Designing a minibinder against the endoribonuclease YbeY

A phenylalanine on one strand of the target, the endoribonuclease YbeY from Eubacteriales, lies where a helix and the tail of an 84-residue minibinder both meet the surface. Around it, the site offers acidic side chains, histidines and exposed backbone. All structures and outcomes here are computational predictions, and none was measured in an experiment.

Target sequence: MRVEIDDTQSAVPVDGHVISAVRMAAEKTVDVTGFGFDVTVDVVLTDDAGIRALNREHRGRDEPTDVLSFPMLEYSRPLAPSYTEADSDGEGGLLLGSIAVSLERVGRQAGEYGHGFERELGFAVVHGMLHLLGYGHDTPDGEREMFGLQESVLGSMGLGRR

Starting binder sequence: MSPFTEIIELEDTIIAKIPREVFEEIAKENKSKLHIKLKLLSLLEELPEVPEGAYIAVIYTDEDGKEVVLKFRKLSKKSAAKAR

Backbone model:
Amino acid sequence: MRVEIDDTQSAVPVDGHVISAVRMAAEKTVDVTGFGFDVTVDVVLTDDAGIRALNREHRGRDEPTDVLSFPMLEYSRPLAPSYTEADSDGEGGLLLGSIAVSLERVGRQAGEYGHGFERELGFAVVHGMLHLLGYGHDTPDGEREMFGLQESVLGSMGLGRR
Amino acid sequence: MSPFTEIIELEDTIIAKIPREVFEEIAKENKSKLHIKLKLLSLLEELPEVPEGAYIAVIYTDEDGKEVVLKFRKLSKKSAAKAR
Repeated sequence: MRVEIDDTQSAVPVDGHVISAVRMAAEKTVDVTGFGFDVTVDVVLTDDAGIRALNREHRGRDEPTDVLSFPMLEYSRPLAPSYTEADSDGEGGLLLGSIAVSLERVGRQAGEYGHGFERELGFAVVHGMLHLLGYGHDTPDGEREMFGLQESVLGSMGLGRR
Repeated sequence: MSPFTEIIELEDTIIAKIPREVFEEIAKENKSKLHIKLKLLSLLEELPEVPEGAYIAVIYTDEDGKEVVLKFRKLSKKSAAKAR
């Protein structure tokens, strides 16, 4: 698995600890779900202004959010991609897509929820990854499934509830 | 005026060639690989109509003379960007 990280912001200091948390959250999501393909994912670290601009331009919502996902694969059901050579990453895997995360929003939410920054960051990345793997929360069953997976992945990282 | 030197339209795929120096200007002005891809998509949408869900391959030649392929996809209403 390849996790490509672009830091485009200066609102939150980014050190090796932040980079490792992002990489681990992405890797553990693929591992815990049992996704059957090698993958490449792009992760963009941004601020509230940057993610608001992406949200406005690509979802028509002029407001910040903590995470946006830009999928490349189409799915018949979660984890079951329909793919062609056009989806190849050139390394024997699939291009999964991209995730944009506002570290500024994550920091604010961590304070509001009483969580550590790393747990909130992990949650945002895991959530974005699940969307790239074909999960959604349009239905109560889908929402419950996504929530259970998010807590399972965070638990595998030592970032479970407690 | 289009920055692309060649555009090949297939049923579900658009292949577009761009000069290295033009790509470099776009990359200089855009903060990440995602932003570059989204900018290139917006420039393509000013040209022949790009179908929703289309695969995009933008090709340029790097400083070593190698072809580099940037792959991405025009998001459809069904596979649009997702938020929390």

That phenylalanine is the target's F70, and the binder's L34 and A81 rest against it. The binder begins with three contact regions: a loop and helix spanning K31 to L38, a sheet carrying Y55, K71 and R73, and a tail running from L75 to R84. Each design mutates the current lead, meaning the best binder so far, which at first is the starting sequence.

1. What does K31F do in the loop just before the binder's second helix?

Result: The predicted effect is strongly negative. K31 lies against the target's T8, and with phenylalanine in its place the binder cannot be reliably positioned on the target, so there are no new contacts to interpret. A rigid aromatic ring may be a poor substitute for a flexible, charged side chain at this polar patch.

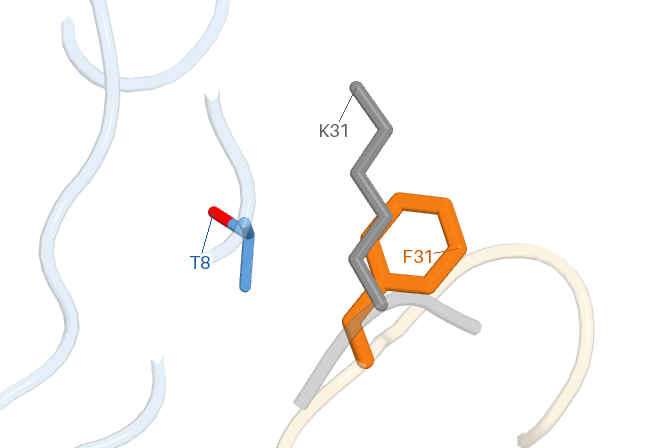
The binder's K31F mutation beside the target's T8, with the old side chain in gray, the new one in orange and the target residue in blue. The close-ups each come from a single predicted structure, whose polar contacts are dashed; the text follows the consensus of the predictions, so the two can differ.

2. How does the design fare with K33A, at the start of that helix?

Result: This mutation is expected to hurt. K33 forms a salt bridge with the target's E4 and a backbone hydrogen bond to its D6, whereas alanine only grazes D6. The likely cost is the loss of a positive charge long enough to reach these acidic strand residues.

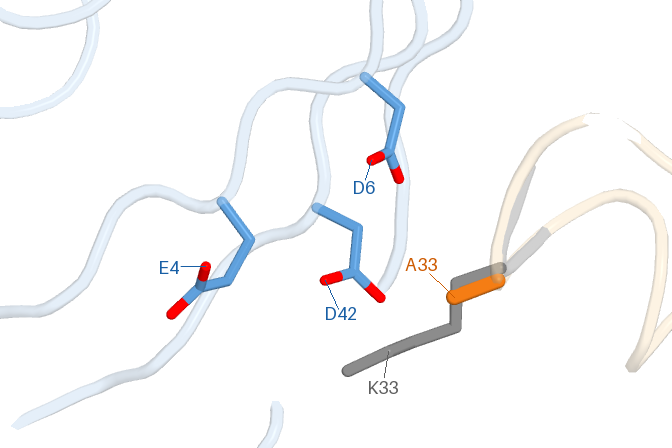
K33A on the binder, with the target's E4, D6 and D42.

3. What happens with K37E+K82H, which changes both the helix and the tail?

Result: The predicted effect is negative. K37 has a salt bridge to the target's D42, while glutamate finds no lasting partner. H82 keeps the backbone pairing with the target's S69 and the contact with H131, and also meets P71. Elsewhere, the binder's R84 gains contact with the target's V67, but its K31 and K33 lose their hold on the target's T8, E4 and D6. Placing an acid near D42 is a plausible cause, although neither mutation is tested alone.

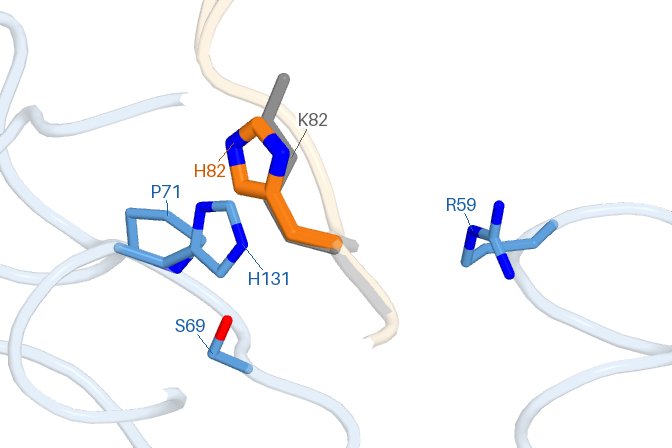
K82H on the binder, with the target's R59, S69, P71 and H131.

4. What is the effect of T13V, in the binder's second strand?

Result: It is expected to hurt. Neither threonine nor valine makes sustained contact with the target here, so the contacts do not explain why replacing a hydroxyl with a methyl group is costly.

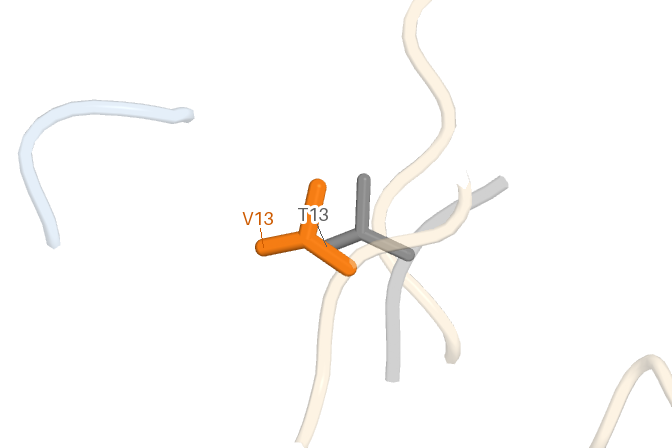
T13V on the binder, with no target residue near enough to be drawn.

5. How does K71N+S79T, in the fourth strand and the tail, compare with the current lead?

Result: The pair has a negative predicted effect. K71 hydrogen bonds to the backbone of the target's E85 and S88 and lies along A86 and L95. The shorter asparagine merely brushes A86 and L95. T79 settles against the target's E74, which serine only skims, and the binder's R73 gains a salt bridge to the target's D87, while its K33 loses the backbone bond to D6. Lost reach at position 71 may outweigh the gains, but this design cannot separate the two mutations.

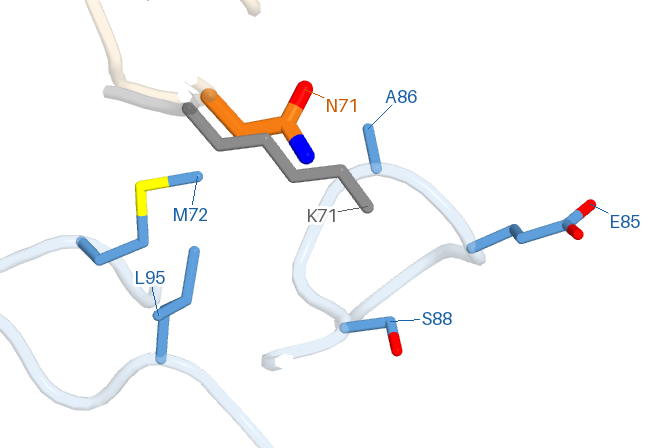
K71N on the binder, with the target's M72, E85, A86, S88 and L95.

6. What follows from S32A, in the loop leading into the second helix?

Result: The change is expected to hurt. Alanine sits against the target's D6 and V44 just as serine does, so the contacts give no clear reason. The hydroxyl might help cap the binder's helix, as serines in such positions often do.

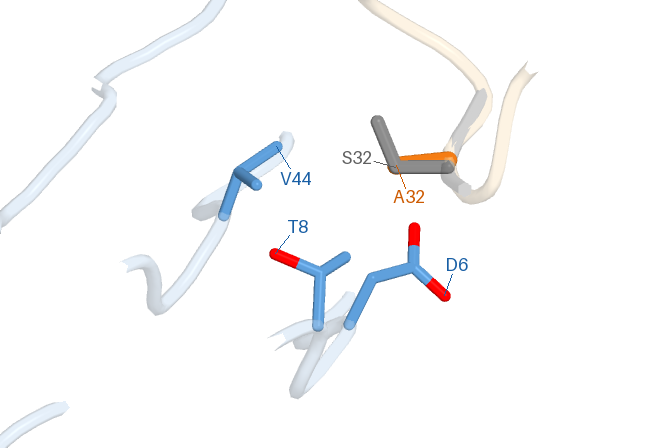
S32A on the binder, with the target's D6, T8 and V44.

7. What does Y55W do on the binder's third strand?

Result: Its predicted effect is negative. Tryptophan keeps tyrosine's contacts with the target's M72, A86 and D87, including the hydrogen bond to D87, and extends to L95. The binder's K37 also meets the target's M72, and its R73 pairs with D87. These gains do not account for the outcome. Perhaps the larger ring fits less comfortably, and the starting sequence remains the current lead.

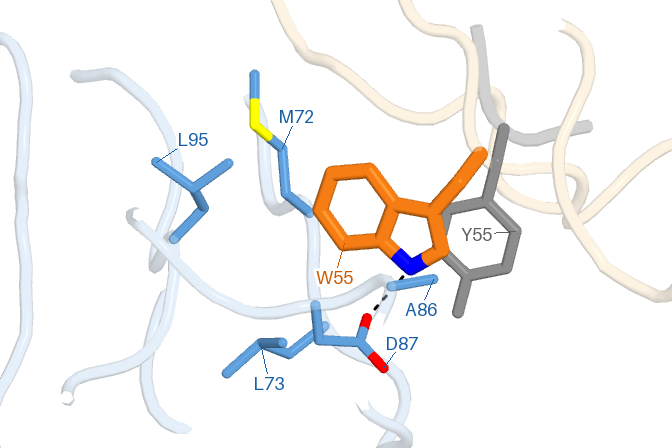
Y55W on the binder, with the target's M72, L73, A86, D87 and L95.

8. How does the design respond to Y55H+L75K, in the third strand and the loop after the fourth?

Result: The predicted effect is positive, and this design becomes the current lead. Histidine gives up tyrosine's contact with the target's M72 but still touches A86 and hydrogen bonds to D87. At position 75, leucine's nonpolar contact with the target's P71 gives way to a hydrogen bond from lysine to the backbone of the target's H58. A compact polar ring and a long hydrogen bond donor may suit this surface, though neither mutation can be credited separately.

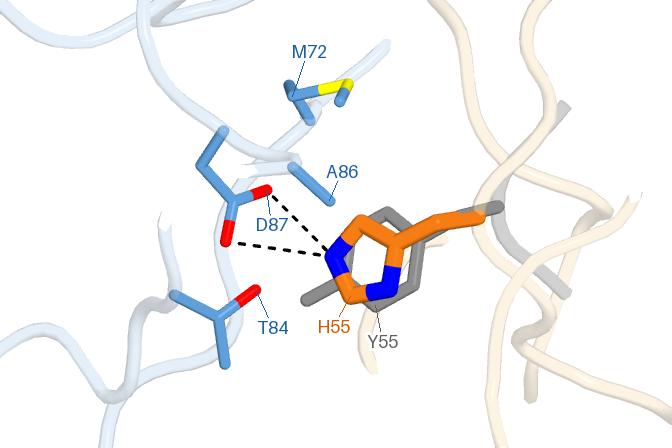
Y55H on the binder, with the target's M72, T84, A86 and D87.

9. With H55 and K75 in place, what does S76G do in the binder's tail?

Result: The predicted effect is roughly neutral, and the mutation is not kept. Glycine loses serine's hydrogen bond to the target's E74. Meanwhile the binder's K75 gains a salt bridge to E74 and a hydrogen bond to the backbone of the target's L73, which may make up for the loss.

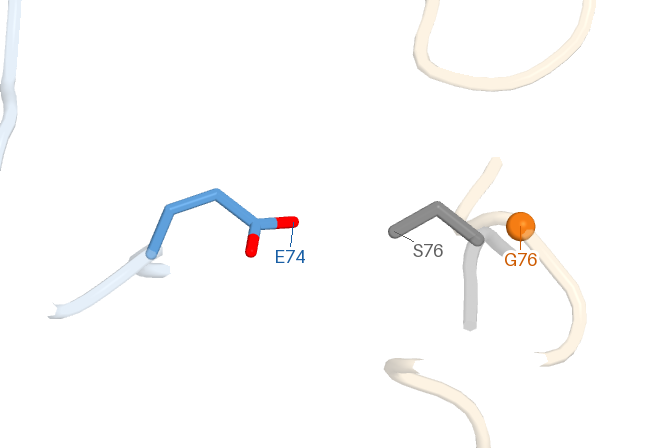
S76G on the binder, with the target's E74.

10. What comes of K71V, in the fourth strand?

Result: It is expected to hurt badly. In the current lead, K71 hydrogen bonds to the backbone of the target's S88 and rests on L95. With valine, no dependable arrangement of the complex emerges. Valine generally suits strands, but it is short and its side chain cannot donate a hydrogen bond. Together with the design containing K71N, this suggests that lysine's length and charged tip matter here.

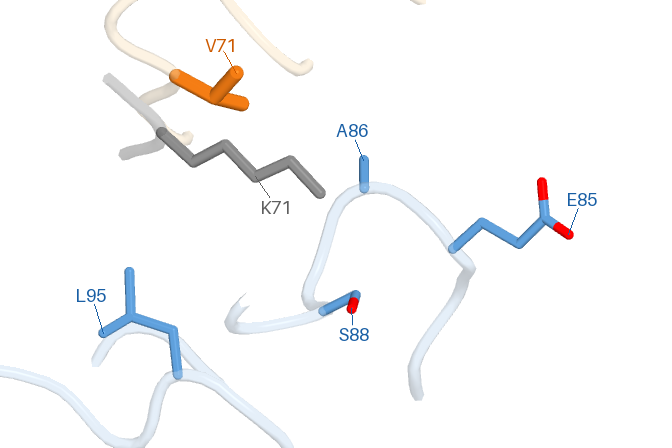
K71V on the binder, with the target's E85, A86, S88 and L95.

11. How does D12E+A83V, in an early loop and near the tail's end, turn out?

Result: The combination is expected to hurt. Either acid at position 12 only skims the target's T84. V83 retains alanine's contact with the target's R59 and its backbone bond to H131, and adds contacts with T65 and L68 and a backbone bond to H137. The binder's H55 and K75 also gain contacts, but its K33 loses the backbone bond to the target's D6, and its R73 loses the salt bridge to E74. A bulkier tail might shift the binder at the expense of those polar links, although D12E could also contribute.

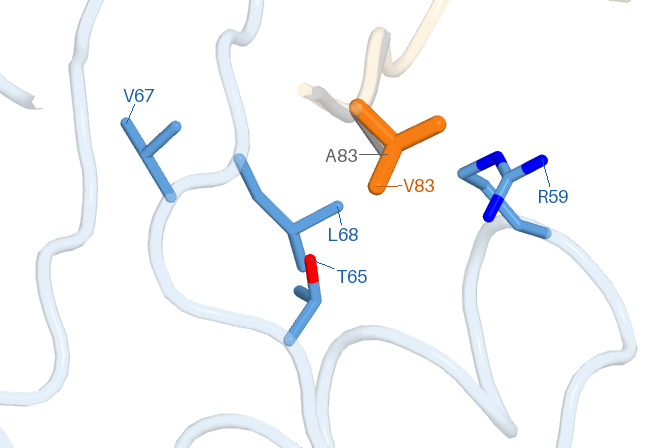
A83V on the binder, with the target's R59, T65, V67 and L68.

12. What is the outcome of L47H, in the loop after the second helix?

Result: This mutation is expected to help, and it joins the current lead. Neither side chain has a lasting contact with the target, and the only gain at the interface is that the binder's H55 settles against the target's D87. The contacts leave the benefit largely unexplained, though an indirect effect through the binder's own fold is possible.

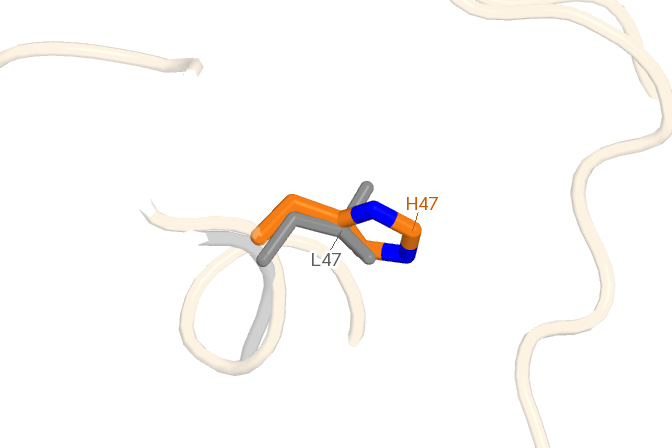
L47H on the binder, with no target residue close enough to show.

13. What about P51K, further along the same loop?

Result: The predicted effect is positive, so P51K is carried forward. Position 51 makes no persistent contact with the target before or after. The binder's K75 comes to rest on the target's E74, while its R73 loses the salt bridge to E74 and its K82 loses contact with the target's P71. These shifts offer no clear explanation. Lysine could relax the loop or add favorable charge opposite an acidic site.

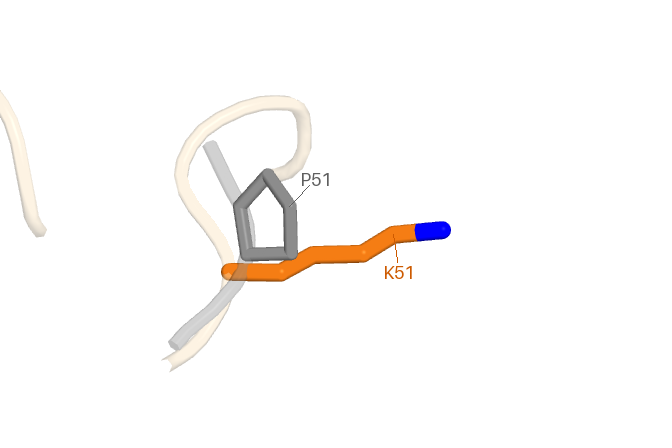
P51K on the binder, with no target residue within drawing range.

14. How does K37R, in the second helix, affect the design?

Result: Little change is predicted, and the current lead keeps lysine. Arginine preserves the salt bridge to the target's D42, reaches M72 and hydrogen bonds to S98. The binder's K71 and R73 gain links to the target's A86 and D87, respectively, while its K75 slips away from E74. Since the design containing K37E fares worse, positive charge may matter more at this position than extra contacts.

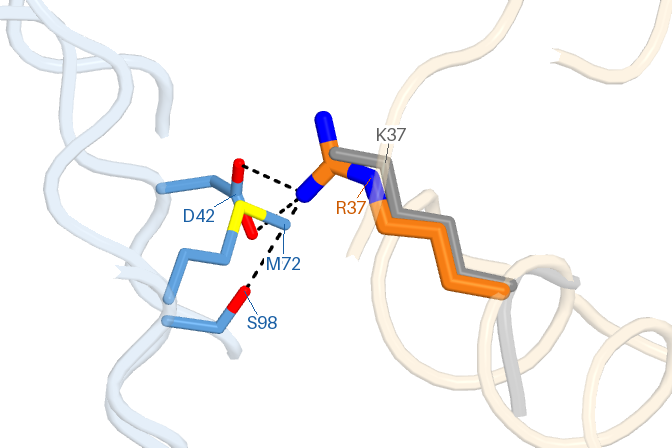
K37R on the binder, with the target's D42, M72 and S98.

15. What does S42K do, further along that helix?

Result: Its predicted effect is about neutral, and it is not adopted. Serine has no regular partner on the target, whereas lysine reaches the target's E57 and forms a salt bridge. Such a pair may bring little when water can solvate both charges nearly as well.

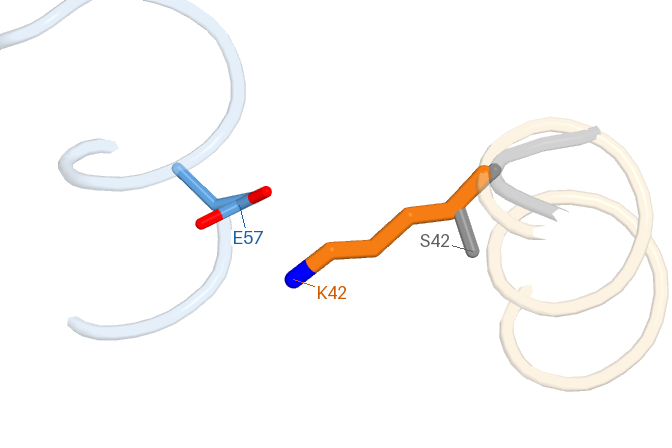
S42K on the binder, with the target's E57.

The best design overall is design 13, which carries L47H+P51K+Y55H+L75K. Relative to the start, the predicted effect is strongly positive, and the interface is modelled with confidence.

Final binder sequence: MSPFTEIIELEDTIIAKIPREVFEEIAKENKSKLHIKLKLLSLLEEHPEVKEGAHIAVIYTDEDGKEVVLKFRKKSKKSAAKAR

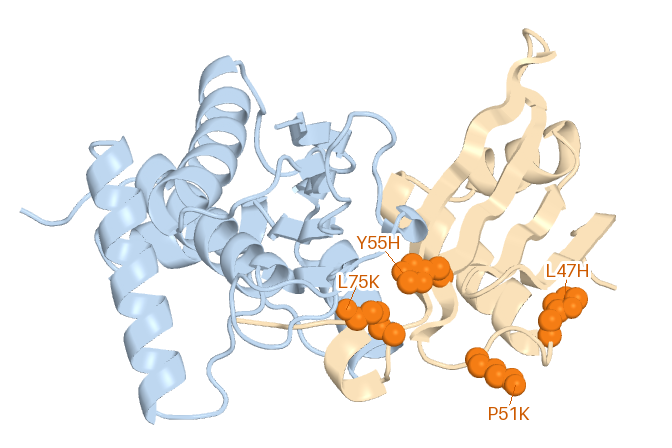
The whole final complex, with the target in pale blue, the binder in pale orange and the side chains that differ from the start as orange spheres.

What does this target want from a binder? The predictions favor long, positively charged side chains that reach its acids and exposed backbone. On the binder, these are K31 against the target's T8, K33 at E4, lysine or arginine at position 37 facing D42, and K71 at the backbone of E85 and S88. Serine is preferred to alanine at binder position 32. The binder's H55 and K75 are favored as a pair: in the final model, H55 bonds to the target's D87, and K75 engages E74 and the backbone of P71 and L73. Away from the interface, the predictions prefer the binder's T13, H47 and K51.

Other parts of the modelled interface are never mutated alone, so their needs are less certain. The binder's nonpolar L34, L38 and A81 gather around the target's F70. The backbone of its K82 and A83 bonds to the target's S69, H131 and H137, and its R84 pairs with the target's D66 and E120.

The predictions argue most strongly against phenylalanine at binder position 31 and valine at 71. They also disfavor alanine at 33, tryptophan at 55, and the pairs K37E+K82H, K71N+S79T and D12E+A83V. Overall, they favor preserving the reach and charge of the polar contacts over adding bulk to touch more of the target.